Student: How does a binder grip a site where charged lysines lie alongside a greasy stretch of isoleucines and methionines? The target is a Staphylococcus YolD-like family protein, and the design is a 78-residue minibinder.

Target: MLKNKTKQKSLHFKIMNNEPATVEYWQAGYFQQIQSSIRKIDILNNRLLLAMENEIAEIPMSQITQIH

Starting binder: MKIDEIYKKLLKRVDSMDISPKQRKLSREAVDFQREVAKEVKAELGLTDGSPGAPFFFYLLEFLILFEINQIIRNHPN

Predicted starting complex, target first:
């Protein structure tokens, strides 16, 4: 899970450089996958805010299964 | 240094959580691991604490560590 330093560094670099990340999550009982840049982090509410063309998607941390 | 502040905050949170000894051990290891990852990334990005990207970097670090702790709890329910 967290043993590969190279993978974790690559994820940080990708997000810091505004490259699209793949976020896999559960919503209303369905598995979802979105590939988008992470625009903002709402640490107080533990949510990711992802950039969409005309909107921002807010994904709660508790629903996220993977970020890569 | 703000990485160390986040590290101490999250270790204190792990120690206060109602989790199993195994979950606590793994979570502490994840915090230590992510601290080292963050130090390397910050250095390679050339970020200083006054850089415009620094707040986002620290929020991202905190979020990713919390996410990994939640995954550990989920994956090790004992």
């Amino acid at each position: 899970m967290l043993k590969n330093k190279t993978k974790q560094k690559s994820l940080h670099f990708k997000i810091m450089n505004n490259e699209p990340a793949t976020v896999e999550y559960w919503q209303a009982g369905y598995f979802q996958q979105i590939q988008s840049s992470i625009r903002k982090i709402d640490i107080l509410n533990n949510r990711l805010l992802l950039a969409m063309e005309n909107e921002i998607a807010e994904i709660p941390m508790s629903q996220i299964t993977q970020i890569h | 240094m703000k990485i160390d502040e986040i590290y101490k905050k999250l270790l204190k949170r792990v120690d206060s959580m109602d989790i199993s000894p195994k979950q606590r051990k793994l979570s502490r290891e994840a915090v230590d691991f992510q601290r080292e990852v963050a130090k390397e990334v910050k250095a390679e990005l050339g970020l200083t604490d006054g850089s415009p990207g620094a707040p986002f970097f620290f929020y991202l670090l905190e979020f990713l560590i919390l996410f990994e702790i939640n995954q550990i709890i989920r994956n090790h329910p004992n």

Tutor: All structures and effects here are computed predictions, not measurements. The binder's second helix lies along target Lys5 to Met16, while its third reaches the hydrophobic surface around target Ile41 and Met61. Residues are the binder's unless marked as the target's. Each trial is compared with the parent sequence, the best design so far.

Student: Glu44 pairs with target Lys9 and touches target Phe13, while Phe67 rests on target Met61, Ile64 and Ile67. What's the binding outcome of Glu44 to Leu with Phe67 to Val?

Tutor: A large predicted reduction. Leu44 keeps only target Phe13, and Val67 only target Ile64. The lost salt bridge, the thinner packing or both may be responsible.

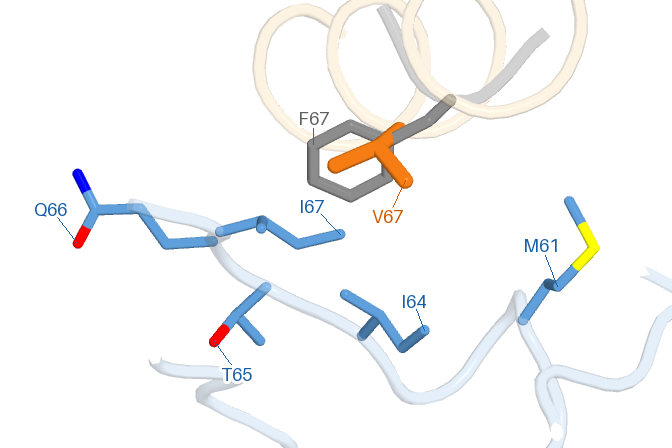
Phe67 to Val near target Met61, Ile64 and Ile67, with the old side chain gray, the new orange and target residues blue. Only one of the repeated predictions is pictured each time, with dashes for its possible hydrogen bonds; only those that persist from model to model count as bonds in the text.

Student: Gly53 grazes target Met16, and Tyr59 lies against target Ile41 and Ile43. Does Gly53 to Arg with Tyr59 to Asp retain, exceed or fall short of the parent sequence's binding?

Tutor: It is predicted to exceed it, so both changes carry forward. Arg53 leans on target Met16 and hydrogen-bonds to its backbone, while Asp59 still meets both isoleucines. Arginine's reach may help, but neither change is tested alone.

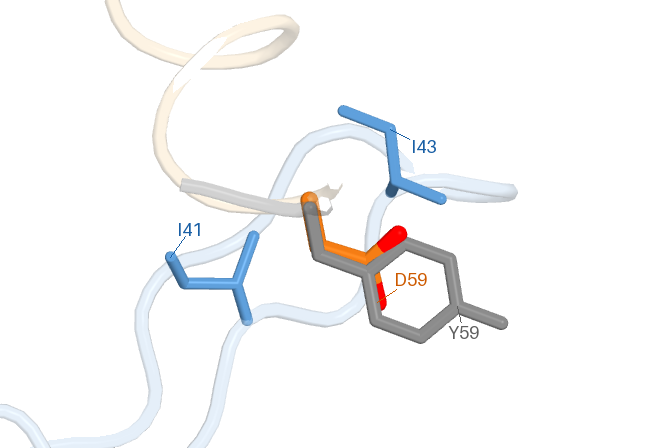
Tyr59 to Asp beside target Ile41 and Ile43.

Student: Phe63 nestles among target Ile41, Ile43, Asn46, Arg47, Leu48, Met61 and Ile64. What happens to binding with Phe63 to Ser?

Tutor: Predicted binding deteriorates. Serine reaches only target Ile41, adding a hydrogen bond to its backbone, and probably leaves this largely hydrophobic pocket underfilled.

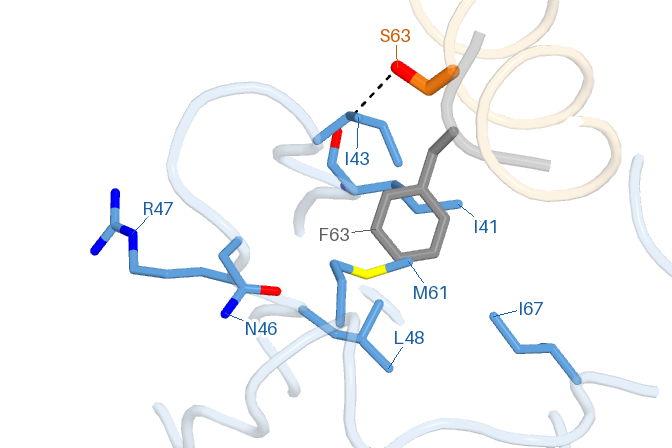
Phe63 to Ser among target Ile41, Leu48 and Met61.

Student: Arg74 hydrogen-bonds to the backbone of target Ser62 and Ile64. What's the outcome of Arg74 to Ile?

Tutor: No meaningful shift in predicted binding, and Arg74 stays. Isoleucine finds no lasting contact, and Gln71 loses its backbone bond to target Thr65. These bonds may add little because water can replace them.

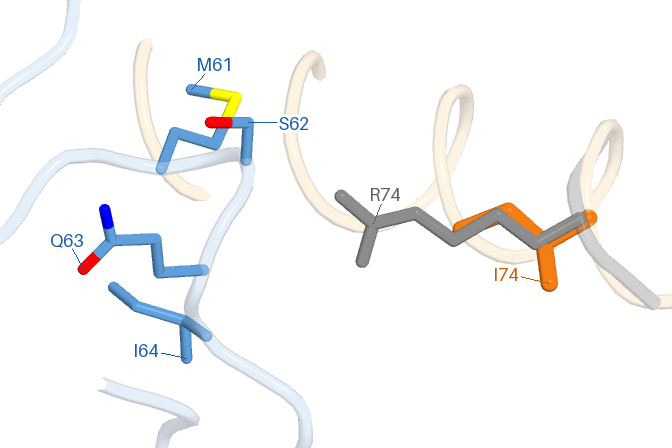
Arg74 to Ile near target Ser62 and Ile64.

Student: Glu40 forms salt bridges with target Lys5 and Lys9. How does Glu40 to Gln compare with the parent sequence?

Tutor: It retains the predicted binding, without being adopted. Glutamine hydrogen-bonds to target Lys9 and lies against it, suggesting that a neutral polar partner suffices here.

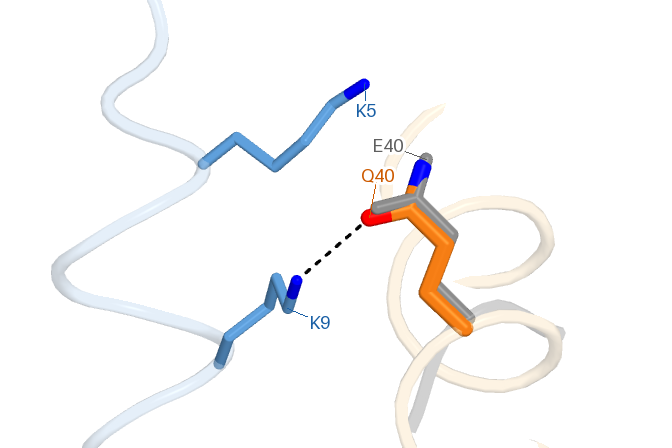
Glu40 to Gln beside target Lys5 and Lys9.

Student: Back in the pocket around target Leu48, what happens with Phe63 to Val?

Tutor: Predicted binding deteriorates sharply. Valine touches only target Ile41 and Met61, and Leu66 and Arg74 lose contacts too. Underfilling is again likely, and valine lacks the hydrogen bond that may soften serine's loss.

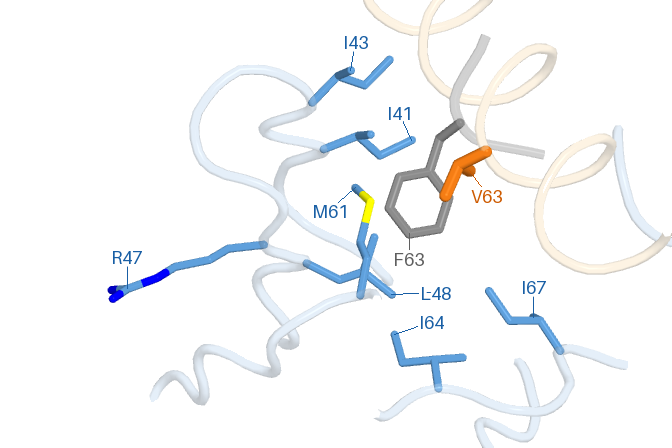
Phe63 to Val among target Ile41, Leu48 and Met61.

Student: Leu61 just brushes target His12. What's the outcome of Leu61 to Lys?

Tutor: A predicted reduction. Lysine makes no stable target contact, so the interface offers little explanation. A charge here might disturb the binder's own packing.

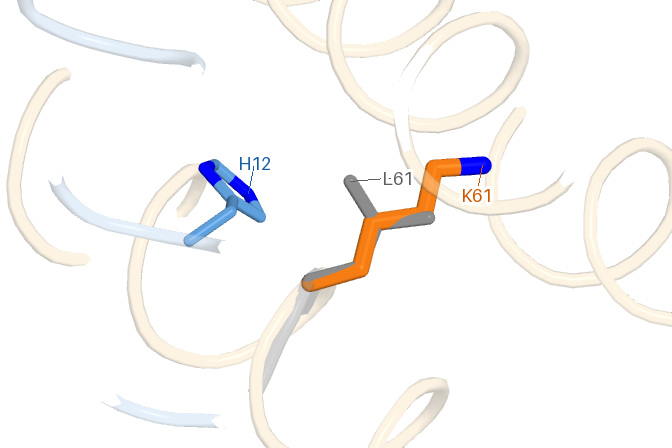
Leu61 to Lys near target His12.

Student: Val37 sits against target Gln8 and Lys9, and Phe63 fills its pocket. Does Val37 to Tyr with Phe63 to Thr match, beat or trail the parent sequence?

Tutor: It falls far short in the prediction. Tyr37 keeps both neighbors, but Thr63 reaches only target Ile41 and Met61. That resembles valine in the same pocket, though the tyrosine may also cost something.

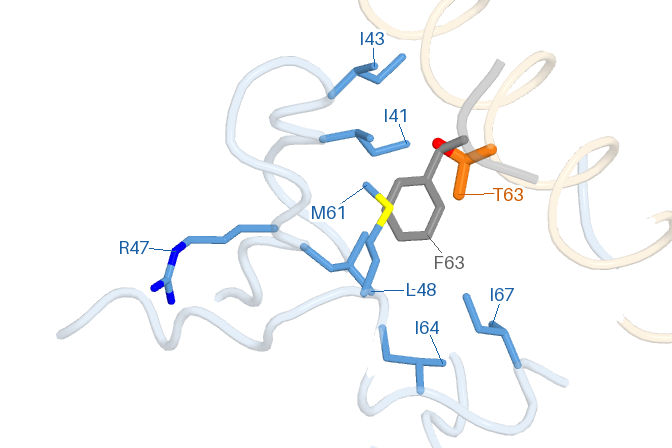
Phe63 to Thr among target Ile41, Leu48 and Met61.

Student: Ala30 scarcely reaches target Lys3. What happens when the binder carries Ala30 to Pro?

Tutor: Predicted binding deteriorates greatly, and the binder cannot be placed reliably. Proline lacks the backbone hydrogen-bond donor a helix needs, so it probably distorts the second helix.

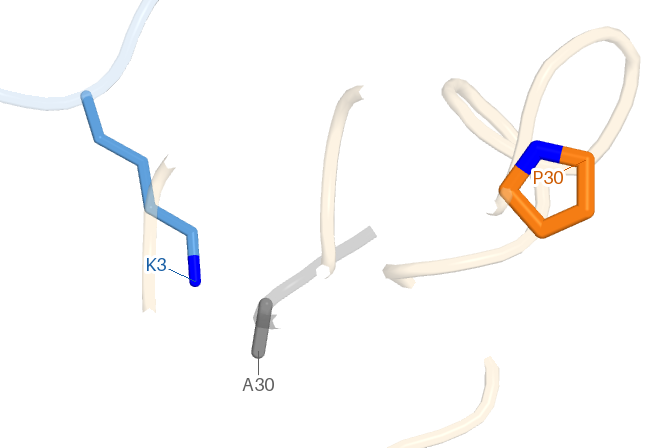
Ala30 to Pro near target Lys3, with the variant laid onto the parent sequence's pose.

Student: Gln34 hydrogen-bonds to target Gln8, and Glu68 forms a salt bridge with target Lys3. What's the outcome of Gln34 to Arg with Glu68 to Trp?

Tutor: A reduction in modelled binding. Arg34 keeps the hydrogen bond, while Trp68 settles against target Met1 and Gln8. That packing may not repay the lost charge pair, but the two changes cannot be separated.

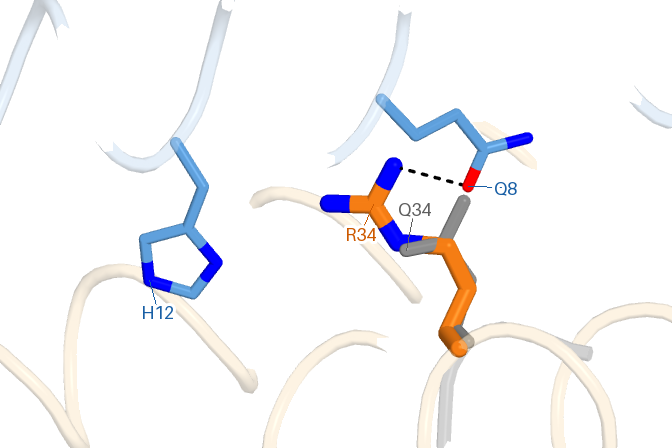
Gln34 to Arg beside target Gln8 and His12.

Student: Given that same salt bridge and the pocket around target Leu48, how does Phe63 to Tyr with Glu68 to Asn compare?

Tutor: It falls short of the parent sequence's predicted binding. Tyr63 stays in the pocket but loses target Arg47 and Ile64, and Asn68 only skims target Gln8. Either an awkwardly placed hydroxyl or the missing charge could explain it.

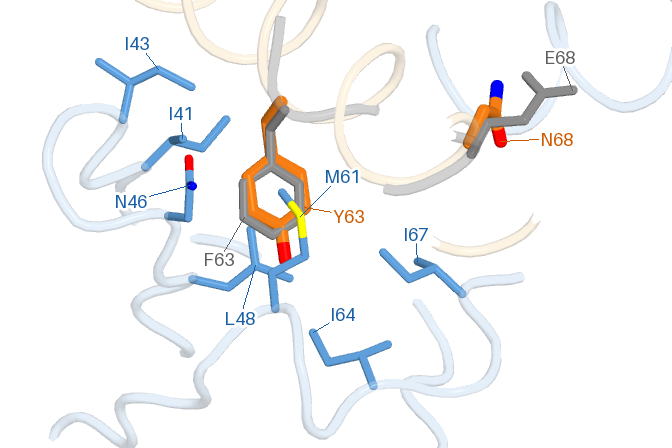
Phe63 to Tyr and Glu68 to Asn, with target Ile41, Leu48 and Met61.

Student: Phe33 lies across target Lys3, Lys5 and Gln8. What happens with Phe33 to Met?

Tutor: Predicted binding improves, and Met33 joins the parent sequence. It keeps target Lys5 and Gln8, while Gln34 gains a hydrogen bond to target His12 and Val37 adds target Lys5 and His12. A slimmer, flexible nonpolar side chain may let the helices settle together, although Glu40 loses some packing.

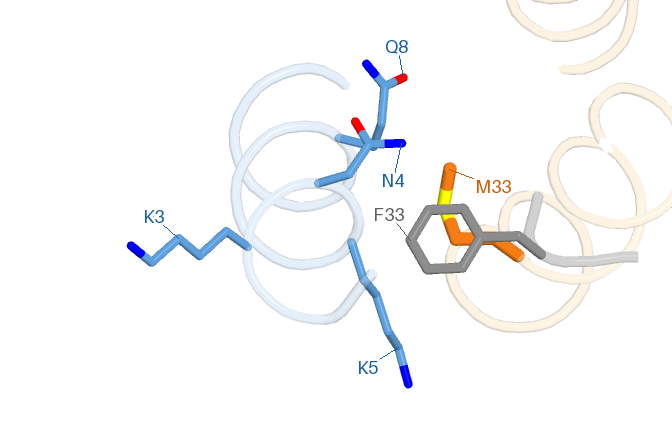
Phe33 to Met beside target Lys3, Lys5 and Gln8.

Student: Starting from those contacts, what's the outcome of Met33 to Asp with Gln34 to Glu?

Tutor: A large predicted reduction. Asp33 has no lasting partner, and Glu34 bonds to target His12 but no longer to target Gln8. Nearby lysines apparently do not make added acids worth the lost contacts.

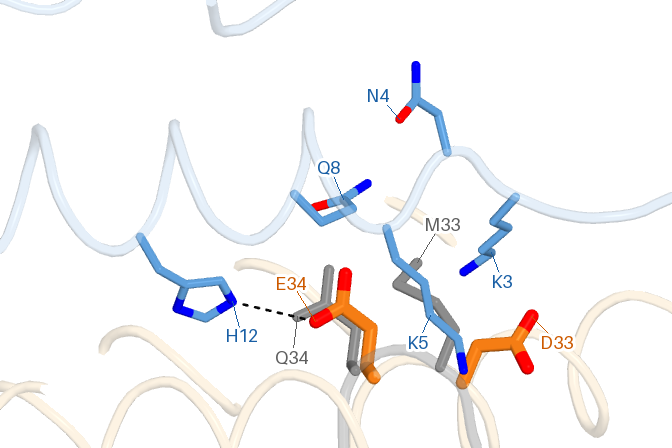
Met33 to Asp and Gln34 to Glu near target Lys5, Gln8 and His12.

Student: How does Met33 to Glu alone compare, where methionine rests on target Lys5 and Gln8?

Tutor: It falls short in predicted binding. Glutamate only grazes target Asn4, Lys5 and Gln8, and both Gln34 and Val37 lose target His12. This position seems to need nonpolar packing more than charge.

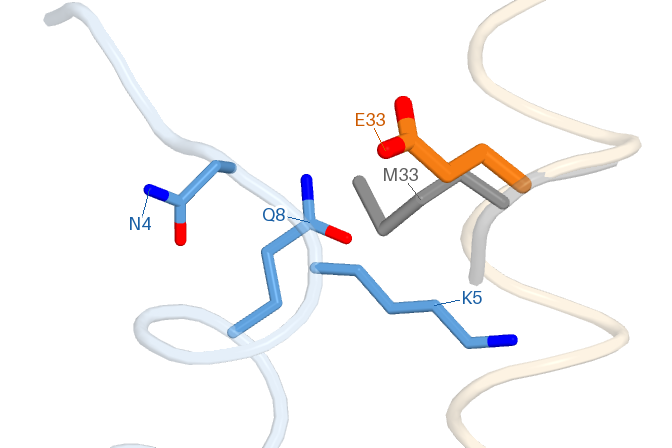
Met33 to Glu near target Asn4, Lys5 and Gln8.

Student: What happens with Leu61 to Met, at the fringe of target His12?

Tutor: Predicted binding stays level, and Leu61 remains. Methionine brushes that histidine just as lightly. Set beside the lysine trial, this suggests that nonpolar character matters more here than exact shape.

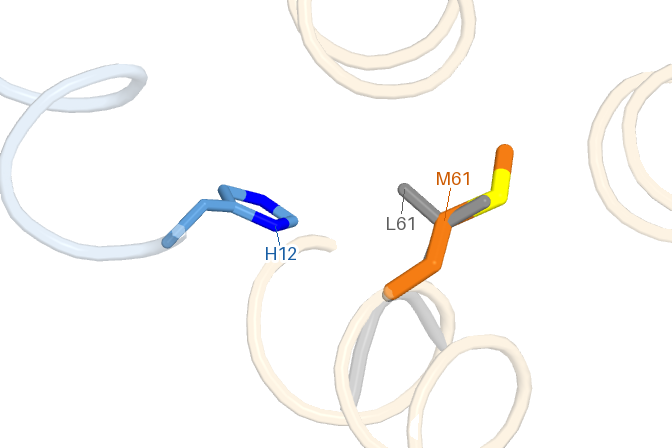
Leu61 to Met near target His12.

Student: Val37 touches target Lys5, Gln8, Lys9 and His12, and Val41 meets target Lys9, His12 and Phe13. What's the outcome of Val37 to Trp with Val41 to Leu?

Tutor: A large reduction in computed binding. Leu41 keeps its partners, but Trp37 loses target Lys9 and His12, and Gln34 loses its bond to that histidine. The combined bulk probably spoils the close fit between helices.

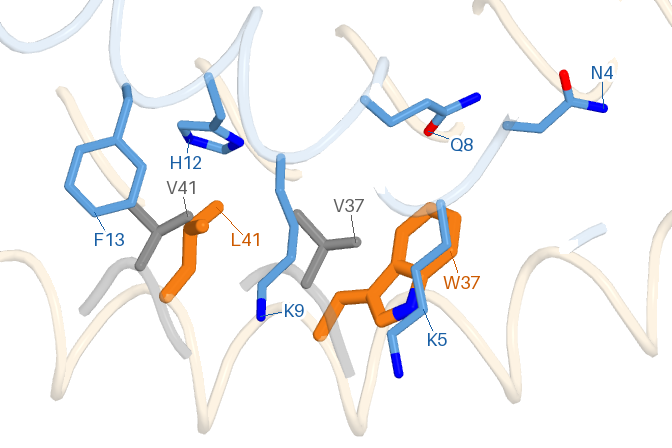
Val37 to Trp and Val41 to Leu along target Gln8, Lys9, His12 and Phe13.

Student: Phe57 presses on target Met16. Does Phe57 to Ile retain, exceed or fall short of the parent sequence's binding?

Tutor: It is predicted to fall far short. Isoleucine still touches target Met16, but Arg53 stops packing there and Phe56 loses target Ile15. The ring may brace its neighbors, though these contacts hardly explain so large a drop.

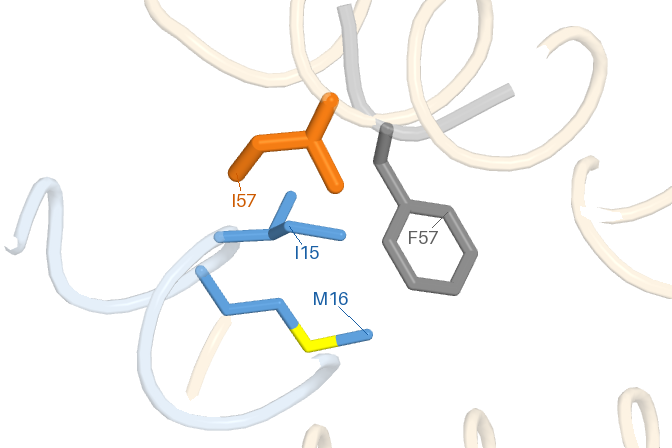
Phe57 to Ile beside target Ile15 and Met16.

Student: Which design comes out best overall?

Tutor: The one carrying Phe33 to Met, Gly53 to Arg and Tyr59 to Asp. It is predicted to bind better than the start, with a confidently modelled interface.

Final binder: MKIDEIYKKLLKRVDSMDISPKQRKLSREAVDMQREVAKEVKAELGLTDGSPRAPFFFDLLEFLILFEINQIIRNHPN

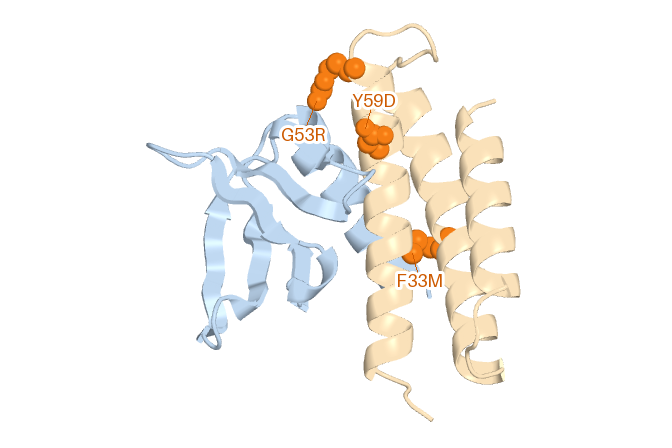
The final complex, with the target pale blue, the binder pale orange and side chains that differ from the start as orange spheres.

Student: So what does this target want from a binder?

Tutor: The predictions favor phenylalanine at 63, filling the pocket around target Ile41, Leu48 and Met61, and at 57, against target Met16. Along the target's lysine-bearing helix, they favor flexible, nonpolar Met33. Paired changes give less direct support to small valines at 37 and 41, hydrogen-bonding Gln34, bulky Phe67, salt bridges from Glu44 and Glu68, and Arg53 together with Asp59.

The charges at 40 and 74 each look dispensable. The predictions argue against shrinking 63, putting an acid at 33 or lysine at 61, enlarging 37 and 41 together, and interrupting the second helix with proline.